Biochemist: The target is a bacterial phosphoribosyltransferase family protein, possibly just one domain of it: MYLNGVEPGDRVVIVDDLISTGGTLIGLVEAVRRAGAHVEQIVCVAEKADYAGVERVRDATGLDVTTLVRVSVAGDMSRVLDVNY

The starting binder is a nanobody: EVQLVESGGGVVQPGGSLRLSCAASGFTISDYIMYWYRQAAGIERELIASITVLGVTKYVDSVKGRFTISRDNSENTMYLQMNSLRAEDTGLYYCASQKMRDGRIATIKPDYWGQGTLVTVSS

Predicted structure:
């Protein structure tokens, strides 16, 4: 098992563009943990709030996801809900 | 050729403030996670603050609310504003930088280190 450059005992930061359901991030956290490393922080540029992905990641991994923009996508429209830092 | 140079350290009374700077040369910080570490005498370096390429900050509990990390990519410089300084903040302060590799994941393993600037908080 090998994530590129990840060794046991490492502290890892994950940066991604978008979170929706959170499934990809949950899988990535599990892969990092199987490598023997620790996830220090997860940051995403945008959150599709409709999918509750931040909550799902928290429930599955115990980790918070920091997002800069929360959007709602209803039909063919997107709406900015929040801008965070 | 690559350098990180800290400045702004000095002697200050408890409750005082200092602003540290970390000027980078030989690379541009825009693609780098930037860090501040400190080292008290006889102790290993401690990561105390970080700022991602997206500007998201993180702090250890002992400095949260008192220290602010920031970056100015146009000046190729990172800063640490230190307020409400305490005796336990005394130490060498190092800046460090790490390039994000492979998109999503970075292990916290700085690529470059500064030489450190001394902060002394004493009556």
């Amino acid at each position: 098992m090998y994530l590129n450059g990840v060794e046991p005992g490492d502290r890892v930061v994950i940066v991604d563009d978008l979170i929706s359901t959170g499934g990809t991030l949950i899988g990535l956290v599990e892969a990092v943990r199987r490598a023997g490393a620790h996830v220090e922080q997860i940051v995403c540029v945008a959150e599709k709030a409709d999918y509750a992905g931040v909550e799902r990641v928290r429930d599955a991994t115990g980790l918070d996801v920091t997002t800069l923009v929360r959007v709602s996508v209803a039909g063919d429209m997107s709406r900015v809900l929040d801008v965070n830092y | 050729e690559v350098q990180l140079v800290e400045s702004g350290g000095g002697v200050v009374q408890p409750g005082g403030s200092l602003r540290l700077s970390c000027a980078a040369s030989g690379f541009t910080i825009s693609d780098y996670i930037m860090y501040w570490y400190r080292q008290a005498a006889g102790i290993e370096r401690e990561l105390i603050a970080s700022i991602t390429v997206l500007g998201v900050t993180k702090y250890v509990d002992s400095v949260k609310g008192r220290f602010t990390i920031s970056r100015d990519n146009s000046e190729n410089t990172m800063y640490l504003q230190m307020n409400s300084l305490r005796a336990e903040d005394t130490g060498l302060y190092y800046c460090a930088s790490q390039k994000m590799r492979d998109g999503r994941i970075a292990t916290i393993k700085p690529d470059y280190w500064g030489q450190g600037t001394l902060v002394t908080v004493s009556s």

How does it sit on the target?

Structural biologist: All the structures and binding outcomes here are computed, not measured. Numbering runs sequentially along each chain, without an antibody scheme. CDR3 lies along a target strand, where binder Arg104, Ala106 and Ile108 form backbone hydrogen bonds with target Val15, Val13 and Arg11. In CDR2, binder Leu54 and Val56 rest on a largely hydrophobic patch, and Lys58 forms a salt bridge with target Glu40.

Biochemist: The first trial combines R104N, A106I and I108V. All three old residues bond to that strand, and binder Arg104 also pairs with target Asp16. Does affinity improve?

Structural biologist: No, predicted affinity drops sharply. The variant has no reliable bound arrangement, and the loss can't be assigned to any one edit.

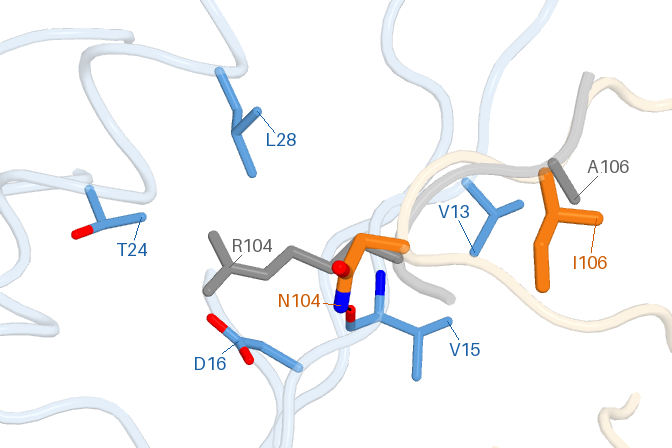
R104N and A106I, with old side chains in gray, new ones in orange, and target Val13, Val15 and Asp16 in blue. Here and below, any dashes link polar atoms that lie close in one sampled model; some don't hold up in repeat predictions, and the text doesn't count them.

Biochemist: Binder Leu54 touches target Val15, Val45 and Leu68. With L54Y, would the complex be more or less stable?

Structural biologist: About equally stable in the model. Tyrosine keeps target Val45 and Leu68 but loses Val15, so a ring seems tolerated here. The starting design remains the parent, the best so far on which edits are made.

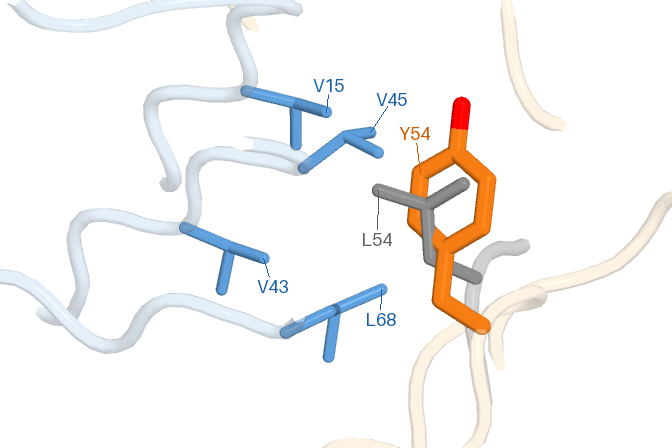
L54Y beside target Val15, Val45 and Leu68.

Biochemist: Binder Thr57 only grazes target Gln41. Would T57H mature affinity?

Structural biologist: No, computed affinity stays flat, and the parent stays. Histidine makes the same marginal contact, probably too little to matter.

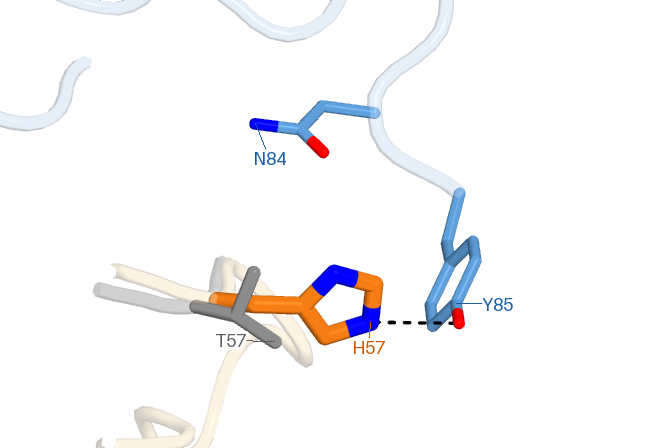
T57H with target Asn84 and Tyr85.

Biochemist: Binder Ile108 nestles against target Arg11, Val13 and Glu40. Is I108Y likely to make the binder stickier?

Structural biologist: No, it is predicted to be less sticky, and its placement becomes uncertain. The ring may be too bulky for the space isoleucine fills.

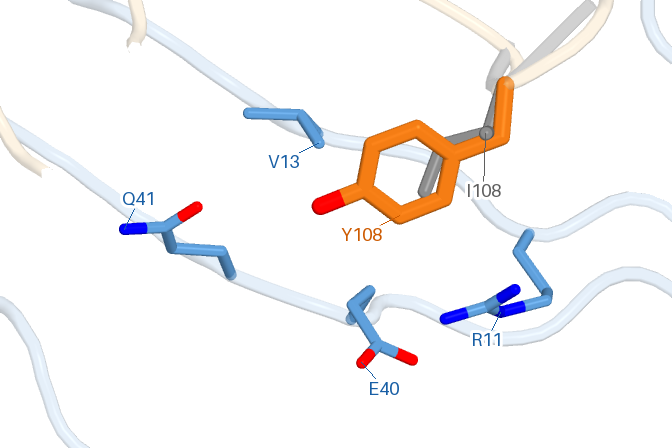
I108Y among target Arg11, Val13 and Glu40.

Biochemist: Binder Thr52 and Gly103 brush target Gln41 and Val15, respectively, and binder Thr107 leans on target Asp10. Would a T52S, G103S and T107N variant bind weaker or stronger?

Structural biologist: Much weaker, by prediction. No dependable pose emerges, so the contacts can't say why.

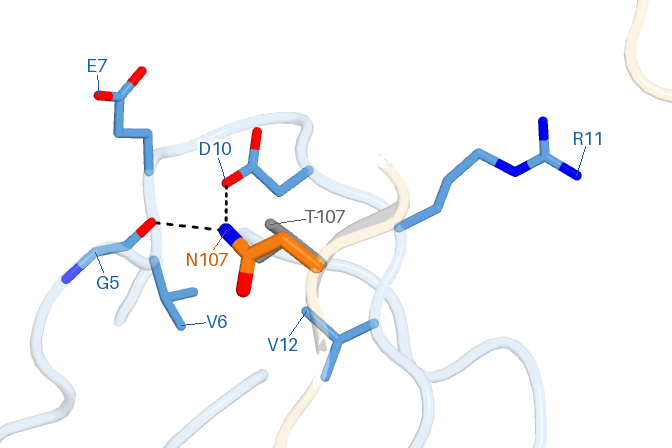
T107N near target Val6, Glu7 and Asp10.

Biochemist: Now L54Y comes with I105V and A106Y. Binder Leu54 sits on its hydrophobic patch, Ile105 touches target Leu28, and Ala106 bonds to target Val13 through the backbone. Does this set improve affinity?

Structural biologist: Yes, predicted affinity improves, and this becomes the parent. Binder Tyr54 touches target Val45 and Leu68, and binder Val105 retains target Leu28. Binder Tyr106 keeps the backbone bond and adds packing against target Val13. Since L54Y alone is neutral, the CDR3 pair may be responsible, perhaps by covering more of the strand, but neither edit is isolated.

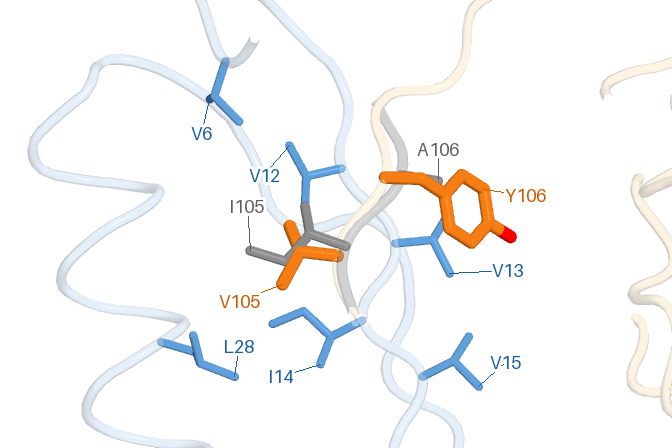
I105V and A106Y with target Val12, Val13, Val15 and Leu28.

Biochemist: Binder Val56 rests against target Val43 and Thr66. Would V56Q leave the complex more or less stable?

Structural biologist: Far less stable in the prediction, with no trustworthy placement. A longer, polar glutamine probably suits this spot poorly compared with a compact hydrophobic side chain.

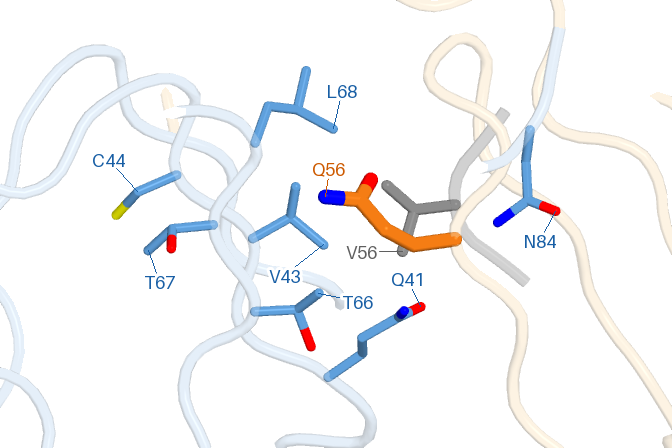
V56Q beside target Val43, Thr66 and Leu68.

Biochemist: In the parent, binder Thr107 contacts target Val6 and Asp10. Would T107I count as affinity-maturing?

Structural biologist: Yes, it matures computed affinity and is carried forward. Isoleucine keeps both partners. It is branched like threonine but lacks the hydroxyl, which may suit target Val6. Nearby, binder Val105 shifts from target Leu28 to Val12, binder Arg104 picks up that leucine, and binder Tyr106 loses its packing against target Val13.

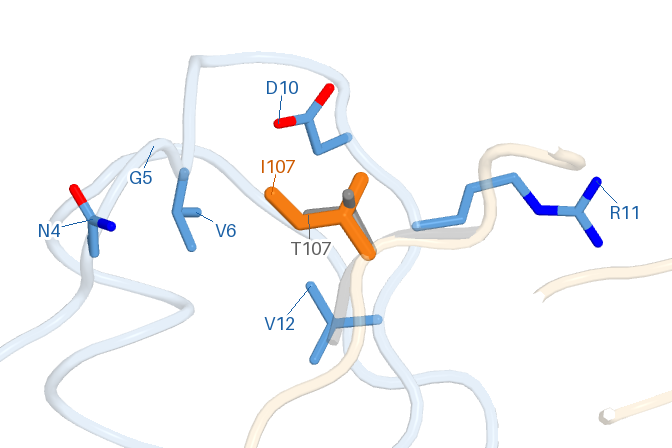
T107I with target Val6, Asp10 and Val12.

Biochemist: Binder Ser50 and Thr57 skim target Gln41, while binder Tyr106 bonds to target Val13 and now lies against Val15. Are S50Y, T57D and Y106F together likely to make it stickier?

Structural biologist: No, the model expects it to be less sticky. Binder Tyr50 gains contacts with target Val13 and Gln41, including a hydrogen bond to the latter. However, binder Phe106 lacks the packing against target Val15, and binder Lys58 loses its packing against target Glu40. The losses may outweigh the gains, though the edits can't be separated.

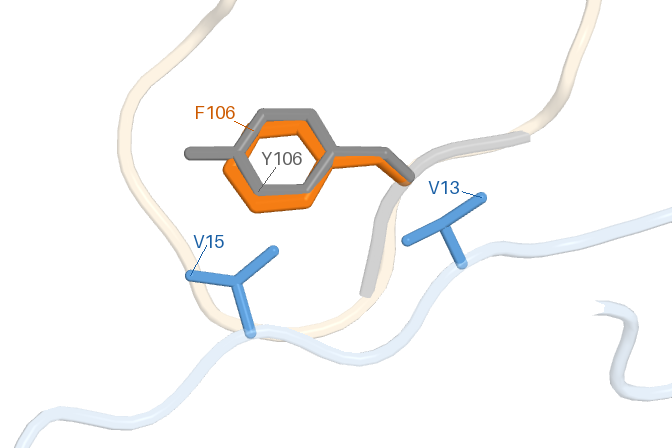
Y106F beside target Val13 and Val15.

Biochemist: Binder Arg104 bonds to target Val15, touches Leu28 and forms a salt bridge with Asp16. Would R104Y bind weaker than the parent, or stronger?

Structural biologist: Weaker, according to the prediction. Tyrosine preserves the backbone bond and the packing but can't form the salt bridge, which suggests that the positive charge matters.

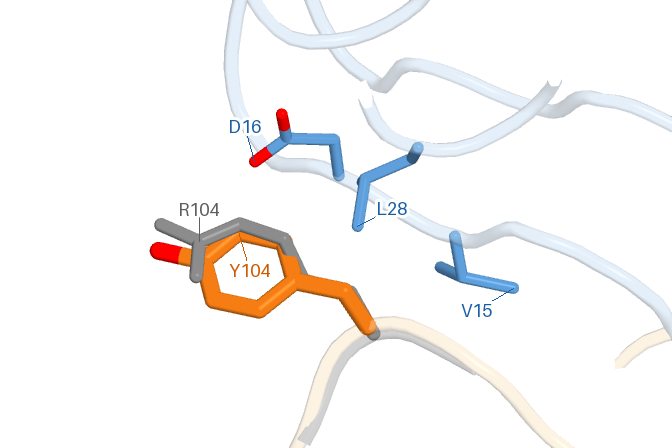
R104Y with target Val15, Asp16 and Leu28.

Biochemist: Binder Ile33, in CDR1, has no consistent contact with the target. Does I33F improve affinity?

Structural biologist: Yes, modelled affinity improves, giving a new parent. The ring reaches target Val15, while binder Met100 draws back from it. Binder Arg104 also packs against that valine, and binder Thr57 gains a backbone hydrogen bond to target Gln41. The larger side chain plausibly fills a gap over the hydrophobic strand.

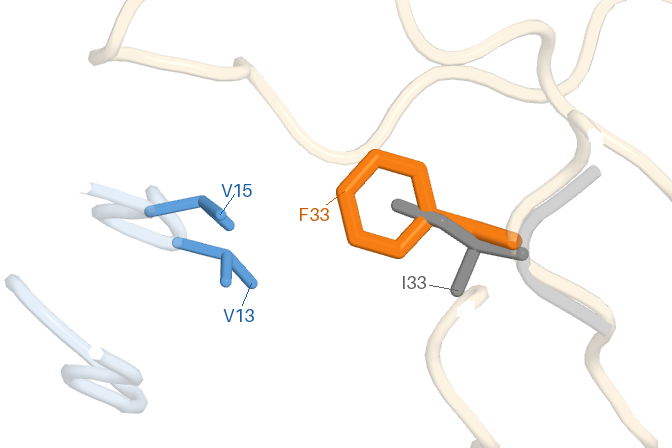
I33F near target Val13 and Val15.

Biochemist: Binder Met100 now just grazes target Val15. Binder Ile107 touches target Val6 and Asp10, and binder Ile108 touches target Arg11, Val13 and Glu40. With M100V, I107Y and I108Q, is the complex more or less stable?

Structural biologist: Much less stable, as computed, and no convincing pose appears. Disturbing both isoleucines may loosen the strand pairing, but no single edit can be blamed.

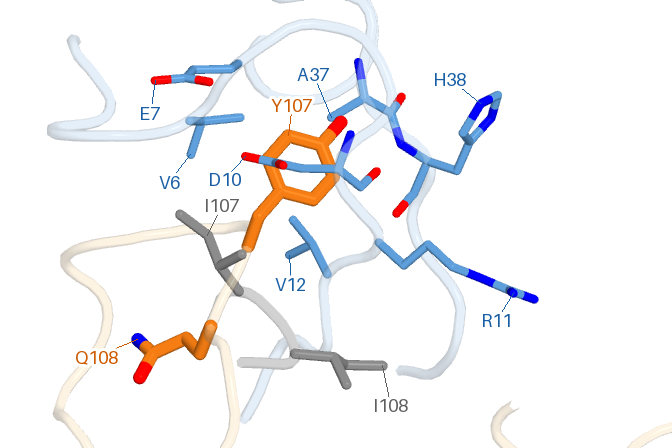
I107Y and I108Q, laid onto the parent's pose, with target Val6, Asp10 and Arg11.

Biochemist: Binder Thr52 lightly contacts target Gln41 and Val43. Is T52M an affinity-maturing edit?

Structural biologist: No, it erodes predicted affinity. Methionine reaches target Val13, and binder Val53 gains target Val15 and Val43. But binder Phe33, Val56 and Thr57 lose their respective interactions with target Val15, Thr66 and Gln41. The longer side chain seems to displace its neighbours.

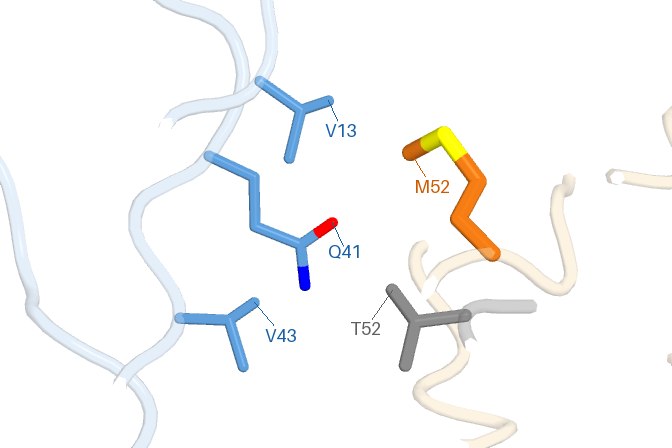
T52M among target Val13, Gln41 and Val43.

Biochemist: Binder Tyr54 covers target Val15, Val45 and Leu68, binder Met100 skims target Val15, and binder Val105 meets target Val12 and Leu28. Would Y54F, M100F and V105P make it stickier?

Structural biologist: No, it is expected to be far less sticky. Binder Phe54 keeps the same partners, Phe100 makes no lasting contact, and Pro105 trades target Leu28 for Leu3. Binder Phe33, Thr57 and Lys58 also lose interactions. Proline's constrained backbone could distort the paired strand, though this trial doesn't isolate it.

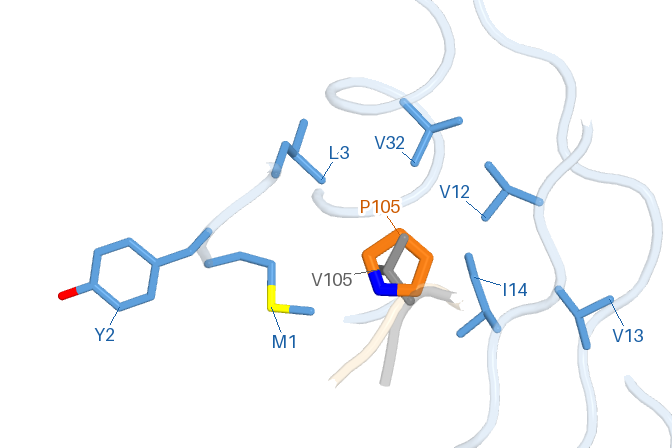
V105P with target Leu3, Val12 and Ile14.

Biochemist: Binder Tyr106 still bonds to target Val13 and lies against Val15. Would Y106W bind weaker or stronger?

Structural biologist: Weaker, in the model. Tryptophan keeps both interactions and adds packing against target Val13, but binder Phe33 moves from target Val15 to Val13. The two rings may compete for space.

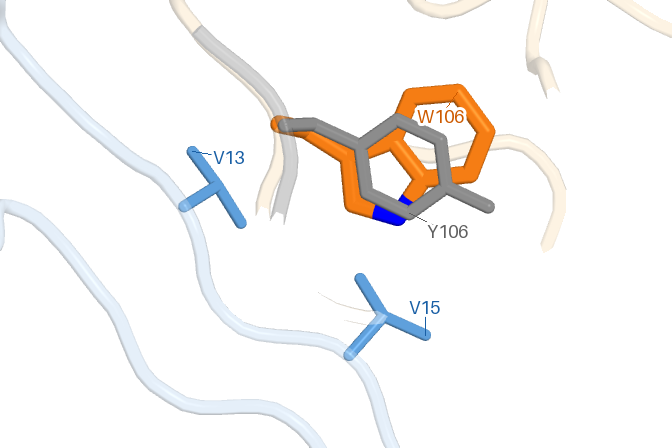
Y106W beside target Val13 and Val15.

Biochemist: Binder Val105 sits against target Val12 and Leu28. Does V105S improve affinity?

Structural biologist: No, computed affinity drops steeply. Serine only brushes target Leu3, Val12, Val13 and Ile14. Binder Thr57 loses its bond to target Gln41, and binder Arg104 its packing against target Val15. A small polar group probably leaves this hydrophobic surface poorly covered.

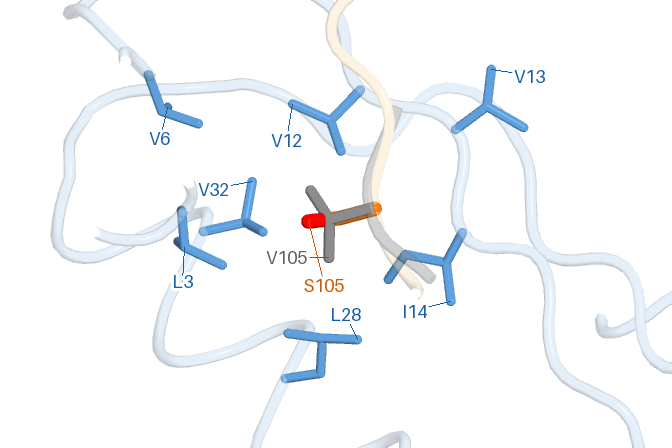
V105S among target Leu3, Val12, Ile14 and Leu28.

Biochemist: Which design ranks best overall?

Structural biologist: The one carrying I33F, L54Y, I105V, A106Y and T107I. It is predicted to bind far better than the start, with a confidently modelled interface: EVQLVESGGGVVQPGGSLRLSCAASGFTISDYFMYWYRQAAGIERELIASITVYGVTKYVDSVKGRFTISRDNSENTMYLQMNSLRAEDTGLYYCASQKMRDGRVYIIKPDYWGQGTLVTVSS

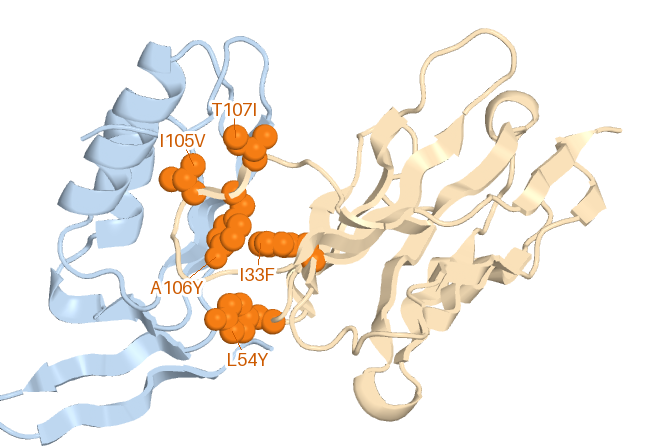
The final complex, with the target pale blue, the binder pale orange and the side chains that differ from the start as orange spheres.

Biochemist: So what does this target want from a binder?

Structural biologist: The predictions favor a CDR3 that pairs its backbone with target Arg11, Val13 and Val15. Along that binder stretch, they favor arginine at 104 facing target Asp16, a branched hydrophobic residue at 105, tyrosine at 106, and isoleucines at 107 and 108. Around it, they favor binder Phe33 over target Val15, leucine or tyrosine at binder position 54, and a compact valine at 56, with binder Lys58 against target Glu40.

They disfavor removing the charge at binder position 104, putting polar side chains at 56 or 105, and oversizing, as with methionine at 52, tryptophan at 106 or tyrosine at 108. Added bulk appears to help where it fills a gap, and to hurt where it pushes well-placed neighbours aside.